# Tuning a nanobody against a CinA family protein

The target was a CinA family protein from Opitutae, and the sequence used may represent just one domain of it.

Target sequence: MNIARAEQLKKLLAKKPRLKLAAAESLTGGNVQALITSVSGASDYFVGGVTAYTLDEKVRQLGVTRRHAKAVNCVSQQVAVEMAMGACQMFGADLAVATTGYAEPSAKHRIKHPMAWWALVHMQRGGKVAAVSGTVELLGASRLEAQQKIAESVVGMLVAYLESLGAAK

Starting nanobody: QVQLVESGGGLVQPGGRLRLSCAASGFPFFLAKVQWYRQSPGTERELVAAIGAVLEFTDYGDSVKGRFTISRDNAKTTVYLEMNSLKPEDTATYYCSAFWRMRNYWGRGTQVTVSS

Backbone model:
């Protein structure tokens, strides 16, 4: 994995208000967390993460809505947002990212290429909560490549979000 | 301490309507997903409705879809369940539930009885 994104993240999170970051992963299997922590001093801003790989654990650990998640095989905007919210609660974080999707094609679920929903949740001052979400799809990626490239994309989105906060200052 | 207090239950005729309230305290309400469950004697609790904290996603059980509406008011730290076109099958104790820091918290319930 390319650690350039993780180094950018470190620089941005060292700035005030010094947000604390958490992660909740499914398909990426811990690759988002591994990328975030690949740089020295990550414990200054990264408080923890979880890989919740099954429906039951998404529900139990992160508070994902079982009925909805079951209907969409855990892959939707709502599941990703709920996972990020759960990570904020679990770790007491100001900011969290989450991933859920398919690390390889699934004919059963009509998925032709690896893809994920990702979400970023930010607990802002004044009791406001911001959410940003989207999808990533990879053509021709192996399972491991998909996990790594999706992790890089998600950390890139986190960097872009934090840059947008600094530009608006 | 986390507290959830349901109110608004009662006796109503078939086709009637009720509004349930769930007042929450003791946690950052705006961060919590909240759900309504119901249970009749001799049955398991079943999901009635859920509302998310962020983007306020809603979900409904099949038997109530189109008849019940869940909503939340973060300023009042309260979740509502509007119940329309009530049927005898809706007779149950209704429970409010919130997920906070890896635990589900439950209210004591409010009784809804739909009968002539």
């Amino acid at each position: 994995m390319n650690i350039a994104r993780a180094e950018q993240l470190k620089k941005l999170l060292a700035k005030k208000p010094r947000l604390k970051l958490a992660a909740a992963e499914s398909l990426t299997g811990g690759n988002v967390q591994a990328l975030i922590t690949s740089v020295s001093g990550a414990s200054d801003y990264f408080v923890g993460g979880v890989t919740a790989y099954t429906l039951d654990e998404k529900v139990r650990q992160l508070g994902v809505t079982r009925r909805h998640a079951k209907a969409v095989n855990c892959v939707s905007q709502q599941v990703a947002v709920e996972m990020a919210m759960g990570a904020c609660q679990m770790f007491g974080a100001d900011l969290a990212v989450a991933t859920t999707g398919y690390a390889e094609p699934s004919a059963k679920h009509r998925i032709k290429h690896p893809m994920a929903w990702w979400a970023l949740v930010h607990m802002q001052r004044g009791g406001k909560v911001a959410a940003v979400s989207g999808t990533v799809e990879l053509l021709g990626a192996s399972r491991l490549e998909a996990q790594q490239k999706i992790a890089e994309s998600v950390v890139g989105m986190l960097v872009a979000y934090l840059e947008s906060l600094g530009a608006a200052k | 301490q986390v507290q959830l207090v349901e109110s608004g239950g009662g006796l109503v005729q078939p086709g009637g309507r009720l509004r349930l309230s769930c007042a929450a305290s003791g946690f950052p309400f705006f961060l919590a997903k909240v759900q309504w469950y119901r249970q009749s004697p001799g049955t398991e609790r079943e999901l009635v409705a859920a509302i998310g904290a962020v983007l306020e996603f809603t979900d409904y059980g099949d038997s109530v879809k189109g008849r019940f509406t869940i909503s939340r008011d973060n300023a009042k730290t309260t979740v509502y369940l509007e119940m329309n076109s009530l049927k005898p099958e809706d007779t149950a104790t209704y429970y409010c539930s919130a997920f906070w820091r890896m635990r589900n918290y439950w209210g004591r319930g409010t009784q809804v009885t739909v009968s002539s």

The binding site spanned helical stretches of the target around Leu62, Arg67 and Gln77 to Met90, a loop from Gly63 to Thr65, and strand residues between Met123 and Ala131. The nanobody met it with all three binding loops (CDR1, CDR2 and CDR3) and part of its framework. Residues are numbered sequentially along each chain, without an antibody numbering scheme.

A script made one nanobody mutation at a time in the best design so far, called the reference. All structures and effects on binding described here were computed, and none was tested in the lab.

## F57N in CDR2

With F57N, predicted binding was far weaker than for the starting design. Phe57 had rested against the target's helical Gln77, Gln78 and Val81, whereas the asparagine design could not be placed reliably. A small polar amide probably could not replace the broad face of the ring.

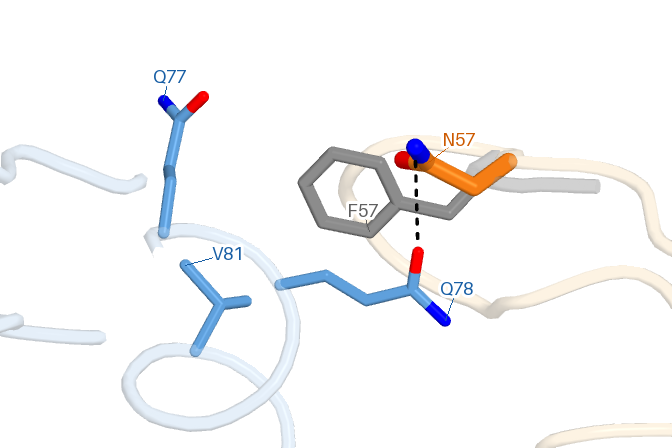
F57N beside target Gln77, Gln78 and Val81, with the old side chain in gray, the new one in orange and target residues in blue. Only one of the repeated predictions is pictured each time, with dashes for its possible hydrogen bonds; the discussion ignores those that don't recur across predictions.

## F99R in CDR3

F99R was predicted to be damaging. Phe99 had lain against the target's Leu62 and Gly63, and with arginine the model settled on no dependable binding arrangement. A flexible, charged side chain may be a poor match for a spot that had held a rigid, nonpolar ring.

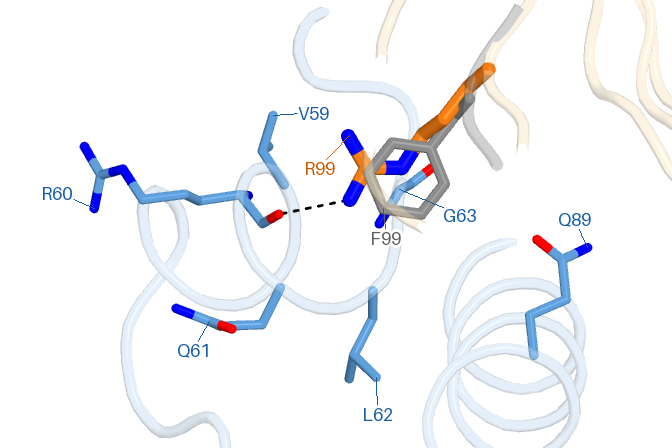
F99R near target Leu62, Gly63 and Gln89.

## L31R in CDR1

L31R strengthened predicted binding and became the reference. Leu31 had touched the target's Met85 and Met123 while its backbone hydrogen-bonded to Gln89. Arg31 kept that bond and the Met123 contact but let go of Met85.

Arginine's hydrocarbon stem can lie against methionine while its charged tip stays in water, which may have suited this position. No new contact accounted for the gain, however.

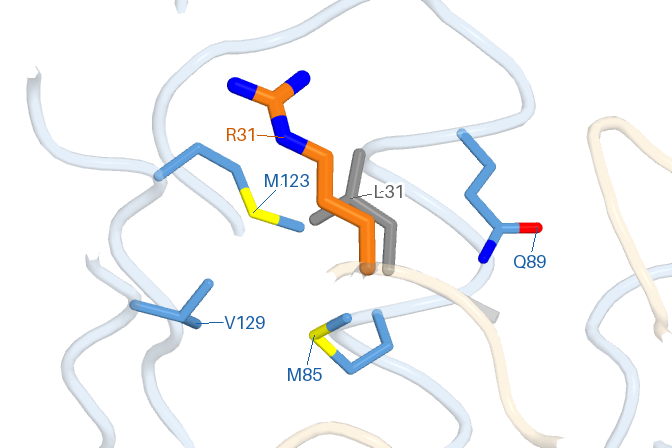
L31R with target Met85, Gln89, Met123 and Val129.

## F30W in CDR1

Predicted binding was essentially unchanged by F30W, so the reference kept Phe30. Tryptophan leaned on the same target strand residues as phenylalanine, Gly127 and Val129. There seemed to be room for a larger ring, but it found no additional partner.

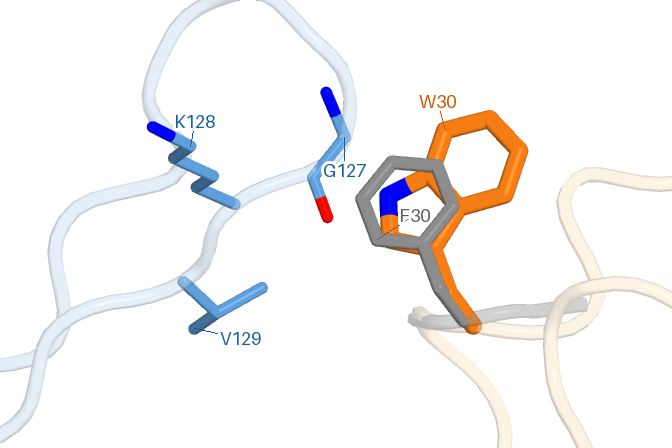
F30W beside target Gly127, Lys128 and Val129.

## V34L in CDR1

V34L weakened predicted binding and was discarded. Neither valine nor leucine made steady contact with the target, although the nanobody's Phe30 gained a contact with target Met123. The larger side chain may have shifted CDR1 from within, but the contacts did not explain the loss.

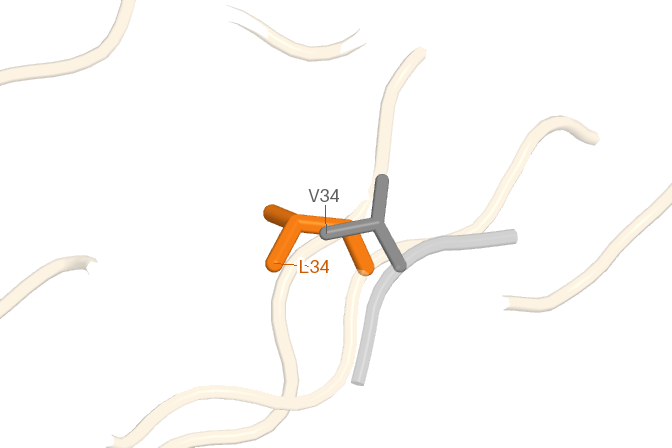
V34L, with no target residue near enough to be drawn.

## W100Y in CDR3

The W100Y design had weaker predicted binding than the reference. Trp100 and its tyrosine replacement both sat against the target's Gln89, so the partner was unchanged. Tryptophan's wider ring system may simply have covered the glutamine better.

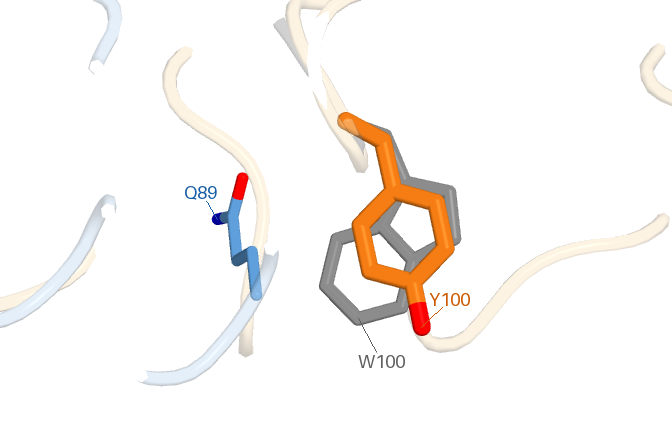
W100Y next to target Gln89.

## F99P in CDR3

F99P was predicted to be severely damaging. In place of Phe99's contacts with target Leu62 and Gly63, there was no reliable model of the complex. Proline both removes the aromatic ring and restricts the backbone, and either change could have unsettled CDR3.

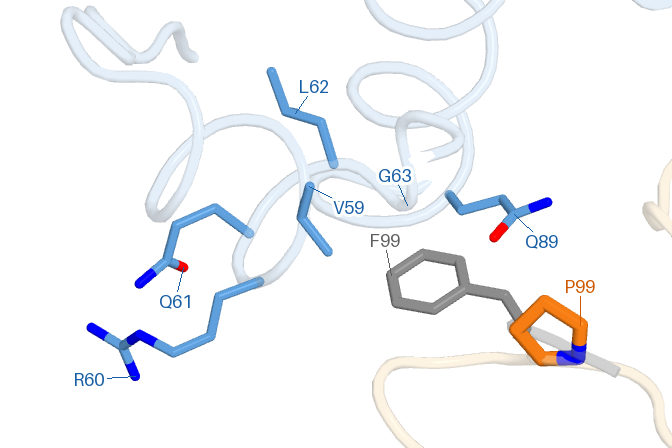
F99P near target Leu62, Gly63 and Gln89.

## F57D in CDR2

Predicted binding fell sharply with F57D. Of the target residues that Phe57 had covered, aspartate retained Gln78 and lost Gln77 and Val81. The nanobody's Leu55 moved onto those vacated residues, and its Asp59 touched target Arg67, but the rearrangement did not compensate. As with asparagine, a short polar side chain appeared unable to cover this helical surface.

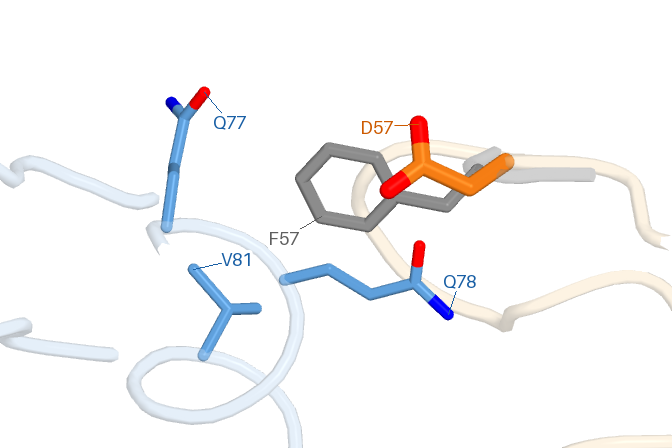
F57D beside target Gln77, Gln78 and Val81.

## F30Y in CDR1

F30Y was predicted to be advantageous and joined L31R in the reference. Tyr30 lay on target Gly127 and Val129 just as phenylalanine had, while the nanobody's Val54 lost touch with target Val81.

Glycine leaves the backbone open to a flat ring, which may be why phenylalanine, tryptophan and tyrosine all fitted here. Tyrosine's edge was not evident from the contacts, as its hydroxyl showed no hydrogen bond to the target.

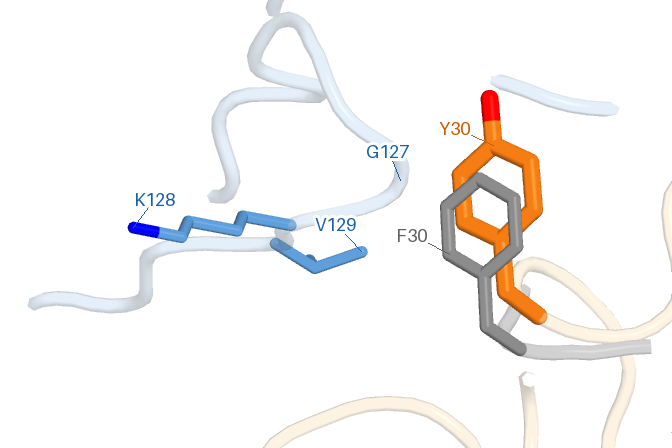
F30Y beside target Gly127, Lys128 and Val129.

## M102R in CDR3

M102R was tolerated, with about the same predicted binding, and was not adopted. In this reference, Met102 touched the target's Gln61 and Met90. Arginine preserved those contacts and added a hydrogen bond to Gln61. Such a bond often replaces one with water, which could explain the lack of a net gain.

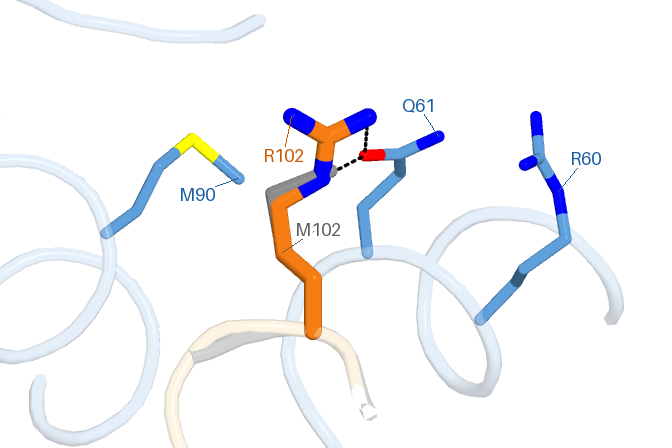
M102R with target Arg60, Gln61 and Met90.

## F99Y in CDR3

F99Y made predicted binding much weaker. Tyrosine kept Phe99's contacts with target Leu62 and Gly63 and added hydrogen bonds to the backbone of Arg60, Gln61 and Gly63. Farther along CDR3, however, Arg101 stopped packing against target Gln89, and Met102 lost target Gln61.

Making room for the hydroxyl may have displaced the loop. New hydrogen bonds at one residue can come at the expense of its neighbors.

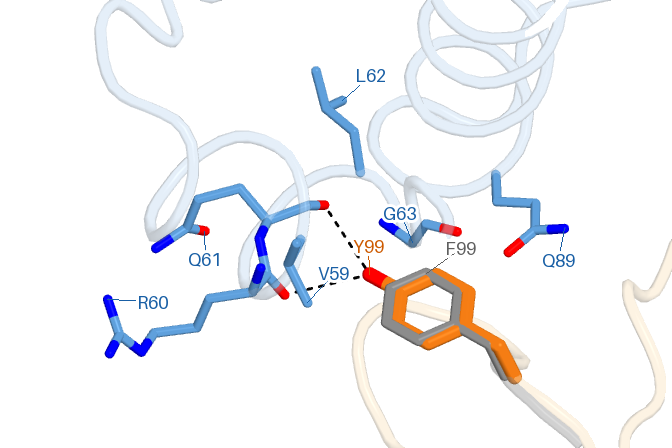
F99Y with target Arg60, Gln61, Leu62, Gly63 and Gln89.

## D59S in CDR2

The D59S mutation was predicted to be highly damaging. In the reference, Asp59 rested on the target's Thr65 and hydrogen-bonded to Gln78, despite the nearby negative charge of target Glu82. Serine only grazed Thr65, Arg67 and His68, and the nanobody's Arg101 no longer packed against target Gln89. Losing the bond to Gln78 apparently outweighed any relief from charge repulsion.

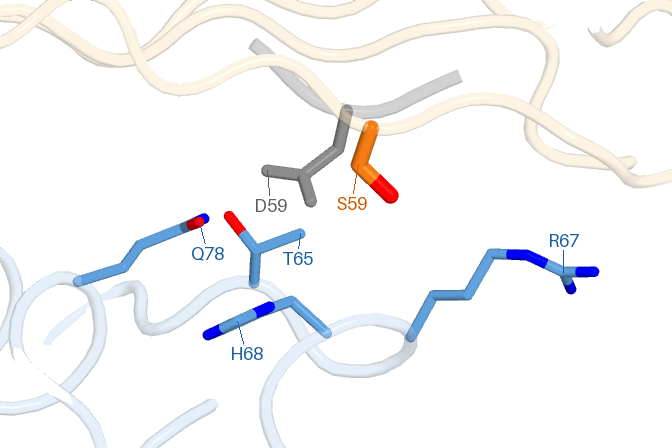
D59S near target Thr65, Arg67, His68 and Gln78.

## R101Q in CDR3

Predicted binding was weaker with R101Q. Arg101 had packed against target Gln89, hydrogen-bonded to that residue's backbone, and bonded to it through its own backbone as well. Glutamine kept only the bond from its own backbone, which suggested that arginine's reach and hydrogen-bonding tip were needed for the rest.

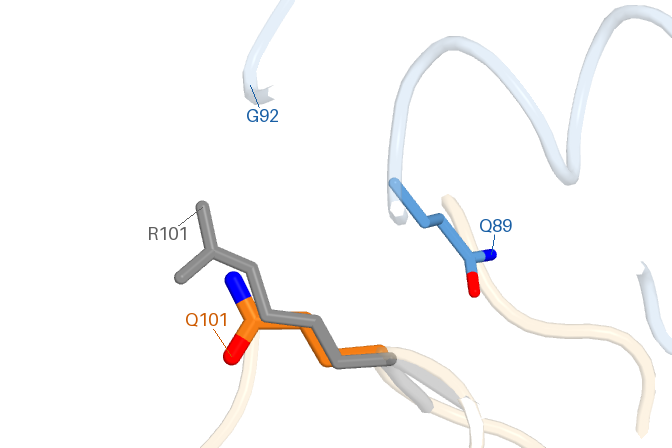
R101Q near target Gln89 and Gly92.

## F57L in CDR2

F57L caused a large drop in predicted binding. Phe57 had spanned target Gln77, Gln78 and Val81, but the leucine design yielded no trustworthy placement. Since leucine is also nonpolar, polarity alone seemed unlikely to explain the asparagine and aspartate results. The size and flatness of the ring probably mattered.

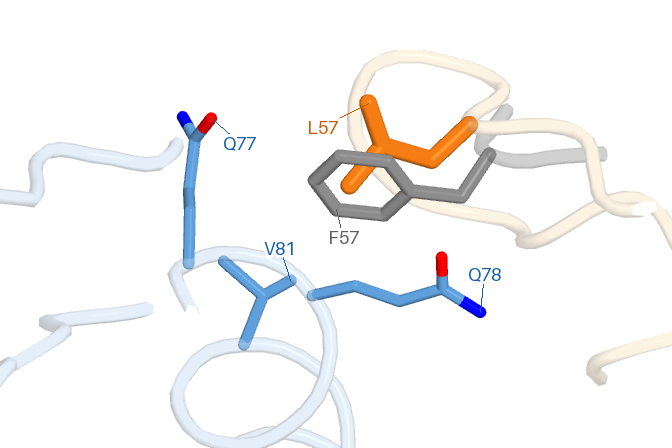
F57L beside target Gln77, Gln78 and Val81.

## V54A in CDR2

With V54A, predicted binding was stronger, and the mutation was carried forward alongside F30Y and L31R. Val54 had touched the target's Met85 and Val129, while alanine touched only Met85. Removing the branched side chain may have eased crowding between the target's helix and strand, though the contacts alone did not establish this.

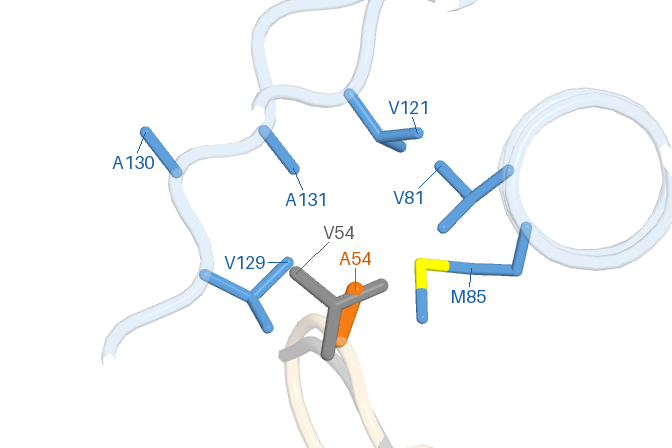
V54A with target Val81, Met85, Val129 and Ala131.

## M102R in CDR3, alongside Ala54

On the updated reference, M102R again left predicted binding about level, so Met102 stayed. As before, arginine maintained methionine's contacts with target Gln61 and Met90 and hydrogen-bonded to Gln61. Either long, flexible side chain seemed able to fill this position.

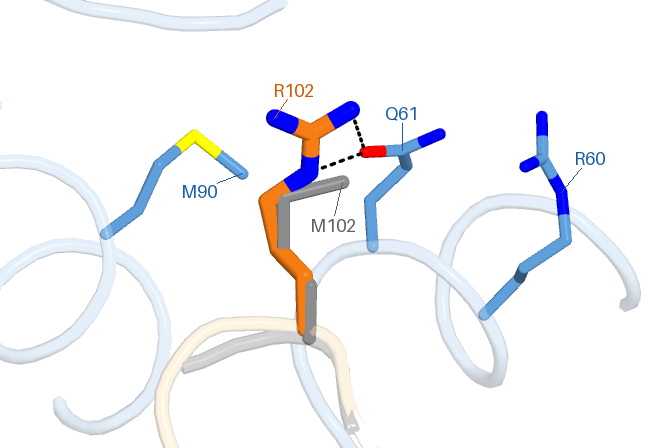
M102R with target Arg60, Gln61 and Met90.

## D59Q in CDR2

Predicted binding was far weaker for D59Q. Glutamine lost Asp59's hydrogen bond to target Gln78 and merely brushed Thr65, Arg67 and His68. The nanobody's framework Leu47 also came away from target Arg67. With both a smaller and a longer neutral residue faring poorly, the position appeared to depend on the geometry or charge of aspartate's carboxylate.

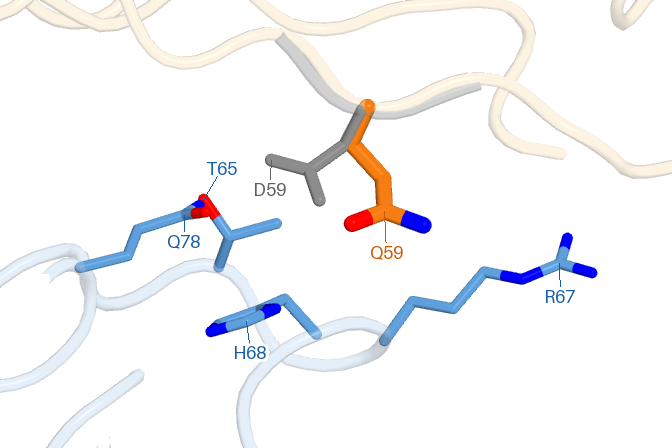
D59Q near target Thr65, Arg67, His68 and Gln78.

## P28I in CDR1

P28I was predicted to be damaging and was not kept. Neither proline nor isoleucine held a steady contact with the target, leaving no direct explanation at the interface. Proline's rigidity may have helped shape the loop that presented Tyr30 and Arg31.

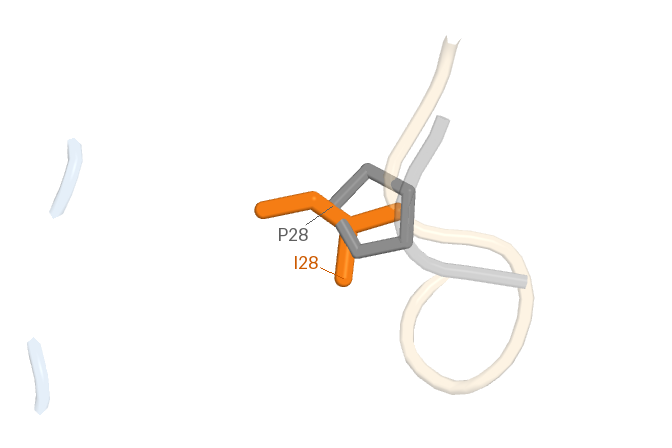
P28I, with no target residue near enough to be drawn.

## The resulting nanobody

The best design combined F30Y, L31R and V54A. Its predicted binding was far stronger than that of the starting nanobody, and its interface was modeled with confidence.

Final sequence: QVQLVESGGGLVQPGGRLRLSCAASGFPFYRAKVQWYRQSPGTERELVAAIGAALEFTDYGDSVKGRFTISRDNAKTTVYLEMNSLKPEDTATYYCSAFWRMRNYWGRGTQVTVSS

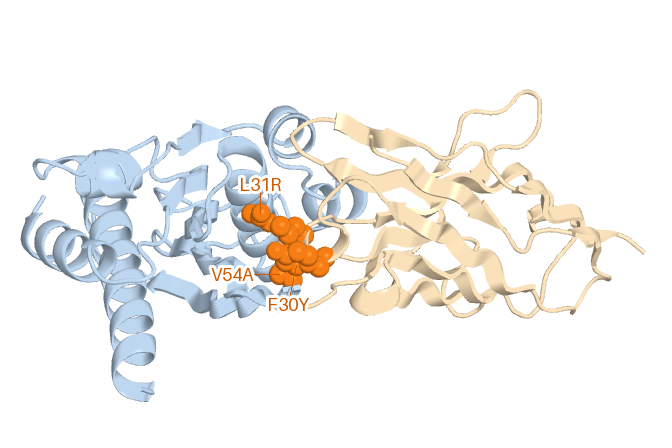
The final complex, with the target in pale blue, the nanobody in pale orange and the side chains that differ from the start as orange spheres.

## What this target wants from a binder

The predictions favored phenylalanine at nanobody position 57, across target Gln77, Gln78 and Val81, and at position 99, against Leu62 and Gly63. They also favored Asp59 bonding to target Gln78, even with Glu82 close by. Every replacement tried at these positions weakened predicted binding, usually by a lot.

Target Gln89 was a hub, engaging the nanobody's Arg31 backbone, Phe99, Trp100 and Arg101. Here the models preferred tryptophan's broad ring at 100 and arginine's reach at 101, while 102 accepted either methionine or arginine. Toward the target's strands, they favored tyrosine at 30 over Gly127 and Val129, arginine at 31 against Met123, and a small alanine at 54 beside Met85.

Other contacts came from positions that were never varied, so their preferences remained unknown. Nanobody Lys33 hydrogen-bonded to target Gly63 and Thr65, Leu55 touched Ala131, and the framework held Arg67 through Leu47 and a salt bridge from Asp62.

The predictions argued against smaller nonaromatic residues at 57, against arginine, proline or even an added hydroxyl at 99, and against neutral substitutes for Asp59. They also favored keeping Pro28 and Val34, although neither steadily touched the target.